The target was a thioredoxin-dependent peroxiredoxin from Archaea.

Target sequence: MDQIKKGWINQRFPEFSLTNEDGNTISNTSLIGKWSVIFFYPKDNSPGCTIQAATFAKYHESFTALNCQVIGISSEGEESHKEFQCDHQLPYSLLSDKKAALHRTMELGKTLGWIPKRVTFVVDEMGFIRYIFNSQFAVKKHVSKVLAFLKTKSNNSQIE

Starting binder sequence: QSLQEMFEELAYSGFDVPDDLAEEVDRLMAEIEALRERQRRSGRRPSRREQARMERLRRRFERAFGRLFREAERRSRRRALRRELRGGDRRRQ

Co-folded model of the target and the binder:
């Protein structure tokens, strides 16, 4: 079993207070009342992270229709995030975990000790983690897997 | 090129990877990390059975990752060739 899934599934997303690309503070209060897809990625502007971020952006309207926001997190600073966001027209927030405090709290670490983990959490409207996808290489599946999960929840709670 | 360098190259590349191979590599890494964490929490040296399991997992990971890396390179090379042939056709017309 994935150690991140074992440790965090059905737990409350831990307390955080991080700045976005504009220097504004984003915290746990922003998670209440809507679903949140929170993806941790290794670094800005690598081709793989660019594809991941752009794929989340491609499906932005699908997430919005499911009452879901998207949030990206890496250890890089606000200026790097702003450039990454502007260069790729990303319609969602990128948060700076510069001292890796949230990474450490969540015990994400590095894949095999080599690079920061690529992991995505789906957090419900009350702040609880309901789905986790952890893969360094299946970059686009971070989007497709979490979108499929959210669609299952929408169908179950509505009709049919 | 070391295994770590290949791993980092692939992770940052954005190359198209086969889902089944990526899932296999992900599963093996998760098993390795889970076994390491269990051994760390126990505080004891791993048993012969646990050592053998770790060695089997490492070998399986190296083989699966090697296949994943080669297939990702093959797909990237095929994509580049298709673009070259389309561009070459345009120049000849």
């Amino acid at each position: 079993m994935d150690q991140i899934k074992k440790g965090w599934i059905n737990q409350r997303f831990p307390e955080f207070s991080l700045t976005n690309e504009d220097g504004n503070t984003i915290s746990n209060t922003s998670l209440i009342g809507k679903w949140s897809v929170i993806f941790f990625y290794p670094k800005d502007n690598s081709p793989g992270c660019t594809i991941q971020a752009a794929t989340f952006a491609k499906y932005h309207e699908s997430f919005t229709a499911l009452n879901c926001q998207v949030i990206g997190i890496s250890s890089e600073g606000e200026e790097s995030h702003k450039e990454f966001q502007c260069d790729h027209q990303l319609p969602y927030s990128l948060l700076s975990d510069k001292k890796a405090a949230l990474h450490r709290t969540m015990e994400l670490g590095k894949t095999l000790g080599w690079i920061p983990k690529r992991v995505t959490f789906v957090v419900d409207e009350m702040g609880f983690i309901r789905y986790i996808f952890n893969s360094q290489f299946a970059v686009k599946k971070h989007v497709s897997k979490v979108l499929a999960f959210l669609k299952t929840k929408s169908n179950n709670s509505q009709i049919e | 090129q070391s295994l770590q360098e290949m791993f980092e190259e692939l992770a940052y590349s954005g190359f198209d990877v086969p889902d089944d191979l990526a899932e296999e590599v992900d599963r093996l890494m998760a098993e390795i990390e889970a076994l390491r964490e269990r051994q760390r929490r126990s505080g004891r040296r791993p048993s012969r059975r646990e050592q053998a399991r770790m060695e089997r997992l490492r070998r399986r990971f190296e083989r699966a990752f090697g296949r994943l890396f080669r297939e990702a390179e093959r797909r990237s090379r095929r994509r580049a060739l298709r673009r070259e042939l389309r561009g070459g056709d345009r120049r000849r017309q």

All structures and effects described here were predicted by a model, and none was tested experimentally.

The first variant was L3I/Y12I/M29F. In the binder's helix 1, L3 had rested on target W114, while Y12 had packed against target P42, K43, S46 and I115 and made a backbone hydrogen bond with G48. M29, in helix 2, had touched target T111 and L112. The predicted association with the target was strongly disfavored relative to the running best, which was the starting design. No reliable pose emerged, so the loss could not be traced to any one mutation.

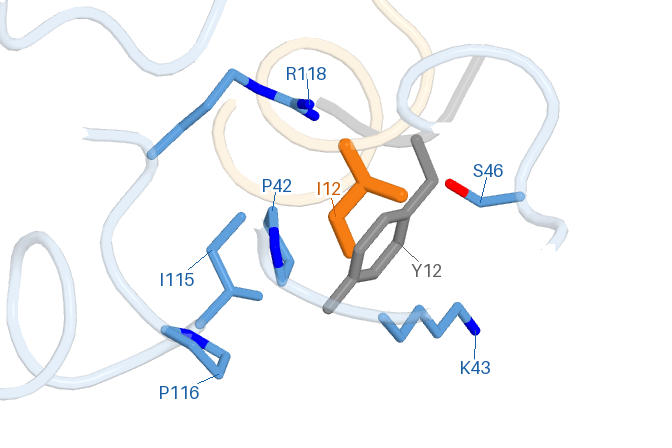
Y12I laid onto the earlier pose near target P42, K43, S46 and I115, with the old side chain gray, the new one orange and target residues blue. Throughout, dashed lines are the polar contacts of just the one model drawn; only those that persist from model to model count as bonds in the text.

Y12K/E33Q/L68E replaced the same tyrosine along with binder E33, which had formed a salt bridge with target K117 and a hydrogen bond to the L112 backbone, and binder L68, which had reached target F137 from helix 3. This variant was predicted to be a far worse binder than the running best. It could not be placed with confidence. Losing a salt bridge and putting charges into packing positions could both have been costly.

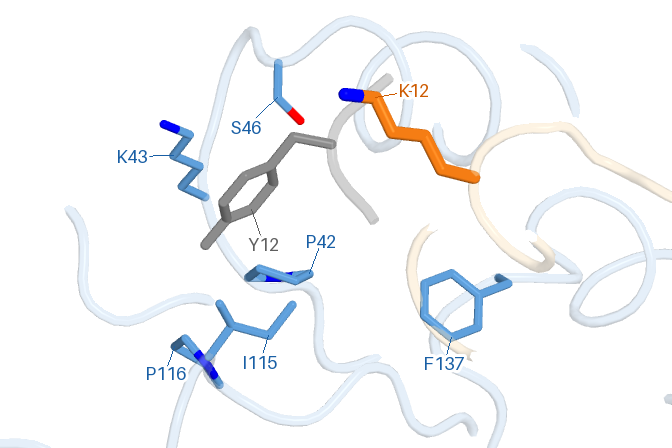
Y12K laid onto the earlier pose near target P42, K43, S46 and I115.

V25A shortened a helix 2 side chain that had packed against target F137. The takeaway was that predicted binding deteriorated. A25 had no lasting contact with the target, suggesting that alanine was too short to help enclose the aromatic ring.

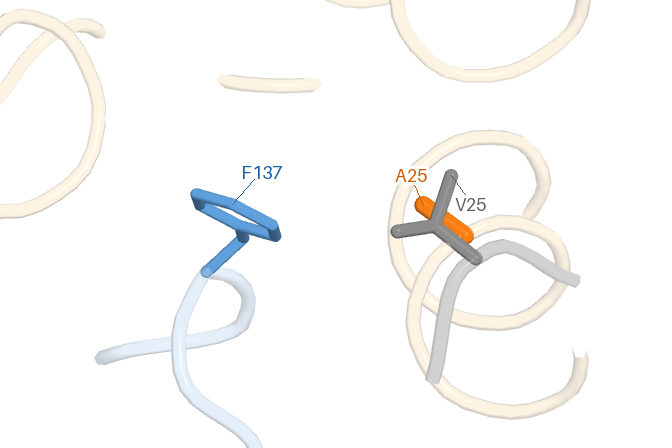
V25A beside target F137.

D26S/M29P/E33I altered a stretch of helix 2. Binder D26 had packed against and hydrogen-bonded to target S135, M29 had touched T111 and L112, and E33 had made polar links to L112 and K117. After these mutations, the binder was expected to hold the target much more loosely than the running best did. There was no dependable pose to inspect. Proline may have disrupted the helix, and isoleucine could not supply the polar bonds of E33, but these effects were not separated.

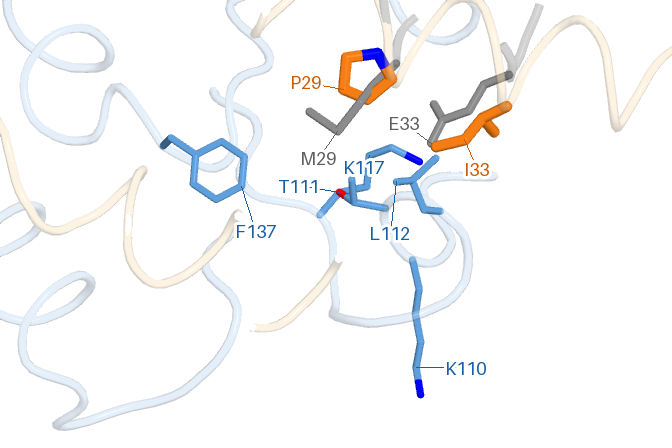
E33I and M29P laid onto the earlier pose near target T111, L112 and K117.

F7I changed a helix 1 residue that had spanned target T111, W114, I115, Q136 and F137. It left predicted affinity much lower. I7 packed only against L112. Binder L3 lost its packing on target W114, Q4 its hydrogen bond to W114, and A11 its packing on F137, while binder E8 picked up W114 and A22 picked up F137. Isoleucine was hydrophobic, but apparently lacked the reach and flat surface to bridge this patch.

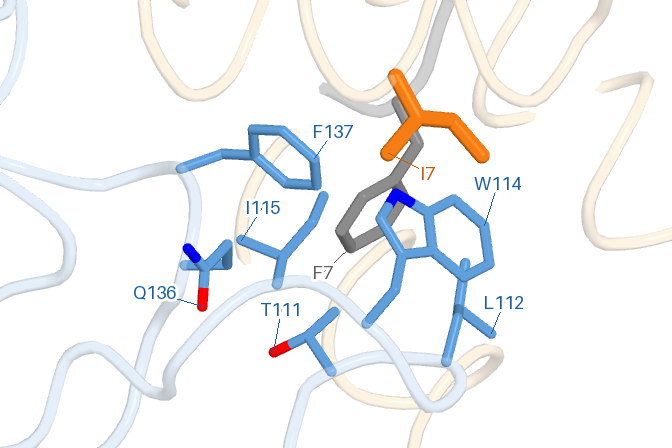
F7I among target T111, L112, W114, I115, Q136 and F137.

F7E/A34Y/F61M replaced that phenylalanine again, together with binder A34, which had grazed target Q3, and F61, which had packed on target L112 from helix 3. The modelled association was heavily disfavored relative to the running best. E7 hydrogen-bonded to target Q136 and touched F137, Y34 packed on target M1, and M61 made no persistent contact. Binder Q4 also lost its hydrogen bond to target W114. The new contacts probably could not repay the removal of two aromatic rings from a largely nonpolar surface.

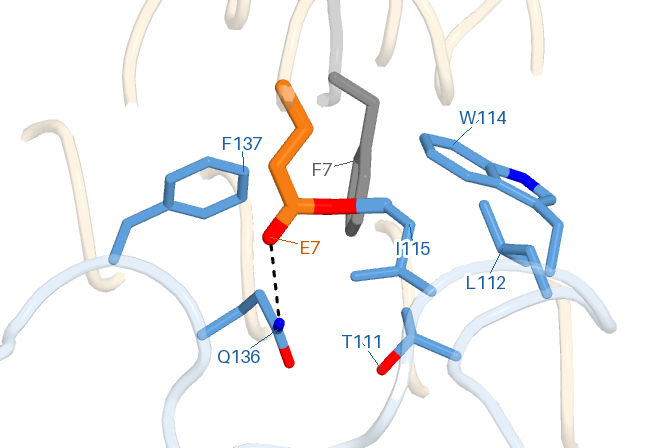
F7E among target T111, L112, W114, I115, Q136 and F137.

Y12W/G14L/F65M changed the tyrosine beside target P42 and K43, a loop glycine that had brushed target P47, G48 and I51, and a helix 3 residue that had packed on target F137. The variant was predicted to be a much worse binder than the running best. W12 kept the tyrosine's packing partners but lost the backbone hydrogen bond with G48, L14 had no stable contact, and M65 only skimmed F137. The bond from binder A11's backbone to target R118 also disappeared. The added bulk may have displaced the end of helix 1, though weaker packing at position 65 could also have mattered.

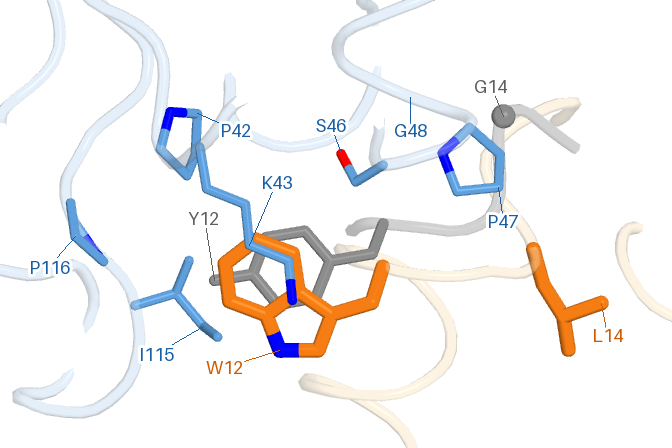
Y12W and G14L near target P42, K43, S46, P47, G48 and I115.

F7W enlarged the ring that had lain across target T111, W114, I115, Q136 and F137. Here, computed binding deteriorated. W7 kept all those partners, but binder E33 lost its hydrogen bond to the target L112 backbone. The loss was milder than with isoleucine, which suggested that an aromatic ring suited the site but that tryptophan was big enough to disturb its surroundings.

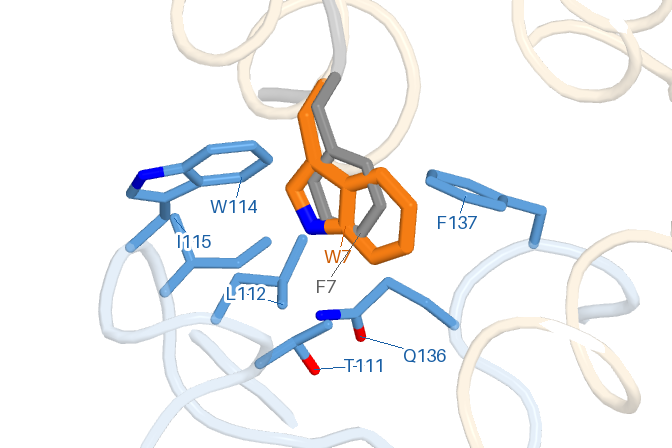
F7W among target T111, W114, I115, Q136 and F137.

L10Y replaced a helix 1 leucine that had packed against target F137. Afterward, the binder was predicted to hold on more loosely than the running best. Y10 made only glancing contact with F137. Binder A22 and M29 gained packing on that ring and D26 bonded to the target Q136 backbone, but binder F7 lost Q136 and A11 lost its bond to R118. The long, rigid tyrosine probably fitted the space less well than leucine.

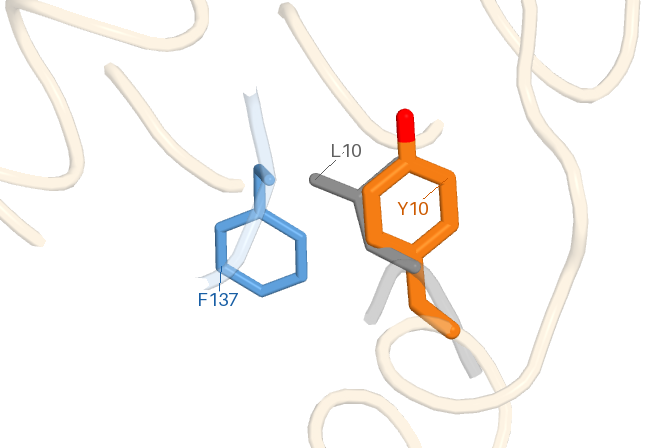
L10Y beside target F137.

Q4L/Y12H/I32F touched both of the first two helices. Binder Q4 had packed against and hydrogen-bonded to target W114, Y12 had sat against P42, K43, S46 and I115, and I32 had packed on L112. The mutations left expected affinity far lower. Without a trustworthy pose, the cause stayed unclear. Every variant that replaced Y12 fared badly, but each also carried other mutations.

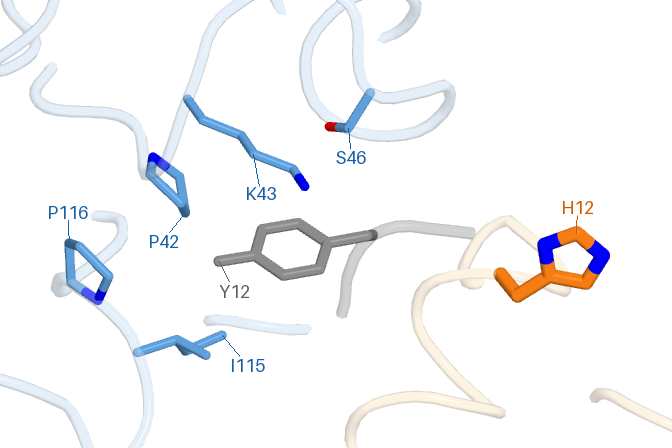
Y12H laid onto the earlier pose near target P42, K43, S46 and I115.

L10S put a small polar residue in place of the leucine that had packed on target F137. The predicted association was disfavored relative to the running best. S10 still touched F137, and binder A22 and M29 gained contact with it, but binder F7 again lost target Q136. Taken with L10Y, this suggested that position 10 needed a medium-sized nonpolar side chain.

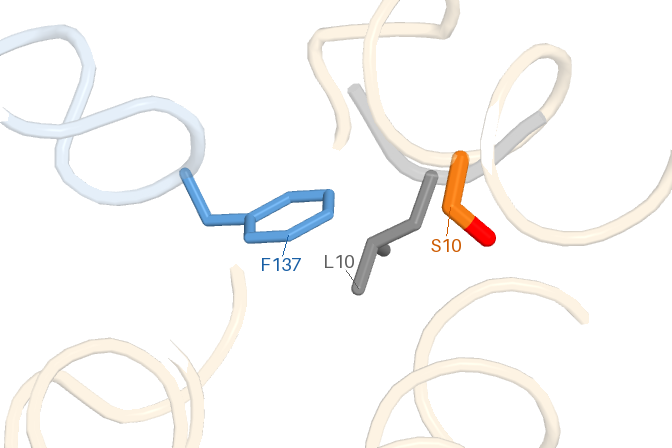
L10S beside target F137.

M29I exchanged the helix 2 methionine that had rested on target T111 and L112. The variant was predicted to be a better binder than the running best, and it was carried forward. I29 had the same partners, so the contacts alone did not explain the gain. A compact, less flexible side chain may have fitted more snugly. Phenylalanine and proline had appeared here only alongside other mutations and offered no clean comparison.

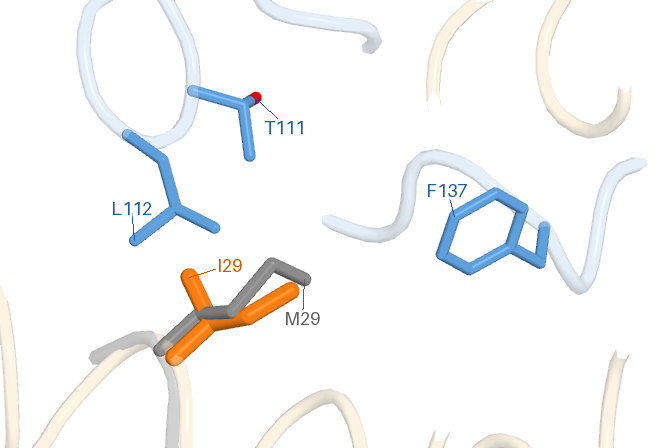
M29I near target T111, L112 and F137.

R90P, made on the M29I design, changed a residue in the binder's C-terminal tail that had no regular contact with the target. Predicted binding held steady, and the mutation was not kept. P90 did not engage the target either, which probably explained why so different a side chain mattered so little.

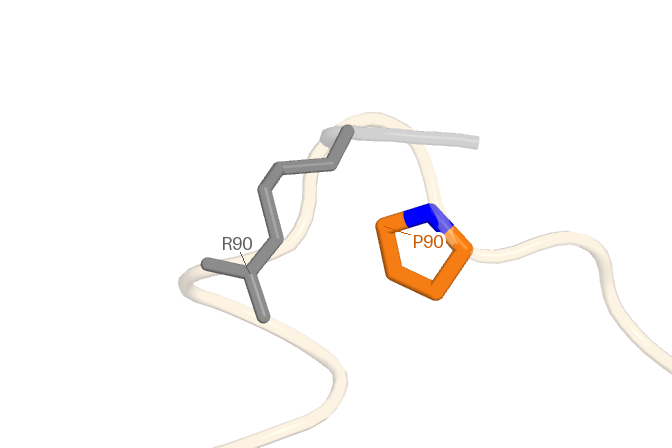
R90P with the old binder laid onto the new pose and no target residue close enough to draw.

F7R/L10F/A11S altered the middle of helix 1. In the running best, binder F7 had covered target T111, L112, W114, I115, Q136 and F137, L10 had packed on F137, and the A11 backbone had bonded to R118. After these mutations, the modelled binder held on far more loosely than the running best. The pose shifted: R7 touched only W114, F10 took over much of the old F7 patch, and S11 merely brushed K43 and I115. Binder D16 gained a salt bridge with target K140, but Q4 lost W114 and E8 lost I115. A ring at position 10 seemingly could not stand in for one at 7 without pulling the helix away from other partners.

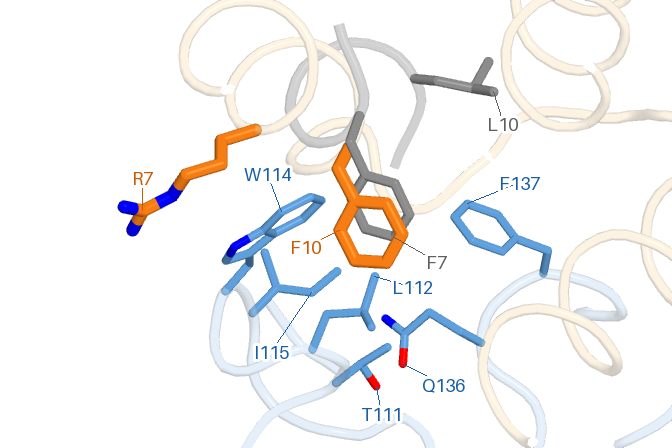
F7R and L10F near target T111, L112, W114, I115, Q136 and F137, with the old binder laid onto the new pose.

A22V/E37D/R58W changed binder A22 in helix 2, which had grazed target A138, along with E37 in helix 2 and R58 in helix 3, neither of which had a consistent target contact in the running best. The mutations left predicted affinity higher, and the variant became the running best. V22 packed on target F137, W58 packed on target L112 and W114, and D37 lightly touched target Q3. Extra nonpolar coverage of patches already in use was a plausible reason, although no mutation was tried alone.

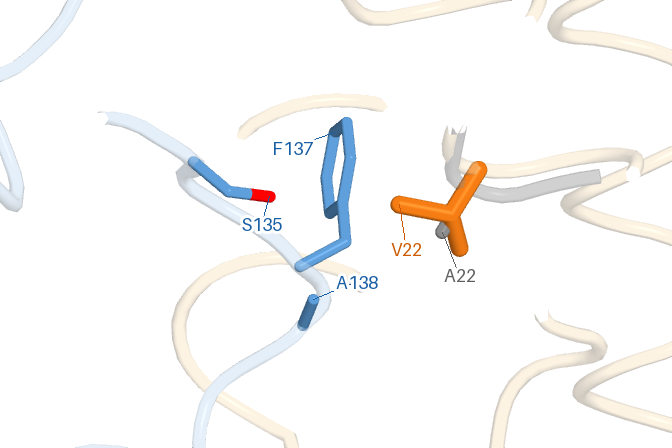
A22V near target S135, F137 and A138.

The best design overall carried A22V/M29I/E37D/R58W. It had a confidently modelled interface and was predicted to bind far better than the starting design.

Final binder sequence: QSLQEMFEELAYSGFDVPDDLVEEVDRLIAEIEALRDRQRRSGRRPSRREQARMERLWRRFERAFGRLFREAERRSRRRALRRELRGGDRRRQ

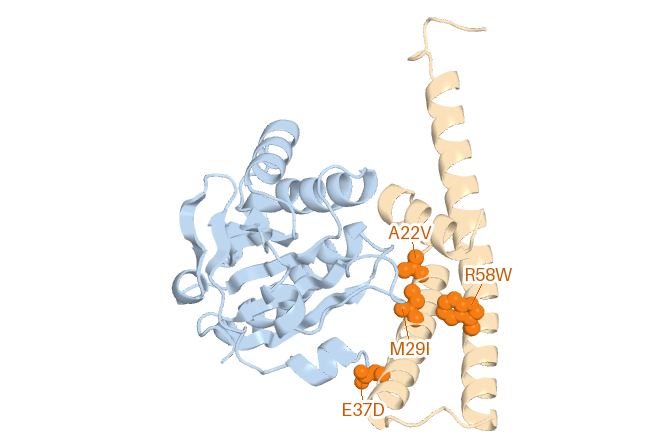
The final complex, with the target pale blue, the binder pale orange and the side chains that differ from the start shown as orange spheres.

The predictions favored a binder that covered two neighboring nonpolar features of the target, F137 and the T111–I115 loop, with phenylalanine at binder position 7 bridging them. Around F137 they favored aliphatic side chains of moderate size, notably binder L10 and V25, accompanied by V17, V22, F65 and L68. Against the loop they favored isoleucine at 29, with I32, F61 and the added W58 on target L112, and L3 and W58 on W114. Binder Y12 against target P42, K43, S46 and I115 also looked worth keeping, though it was never changed alone.

The favored design retained polar links from binder Q4 to target W114, A11 to R118, Y12 to G48, E23 to K141, D26 to S135, and E33 to L112 and K117. The predictions argued against replacing F7, even with a larger ring, against shrinking V25, and against making position 10 either bulky or small and polar. Proline within helix 2 and charges at packing positions were also suspect, though seen only in combination. The predicted gains came from designs that kept the core contacts while refining or extending the nonpolar packing around them.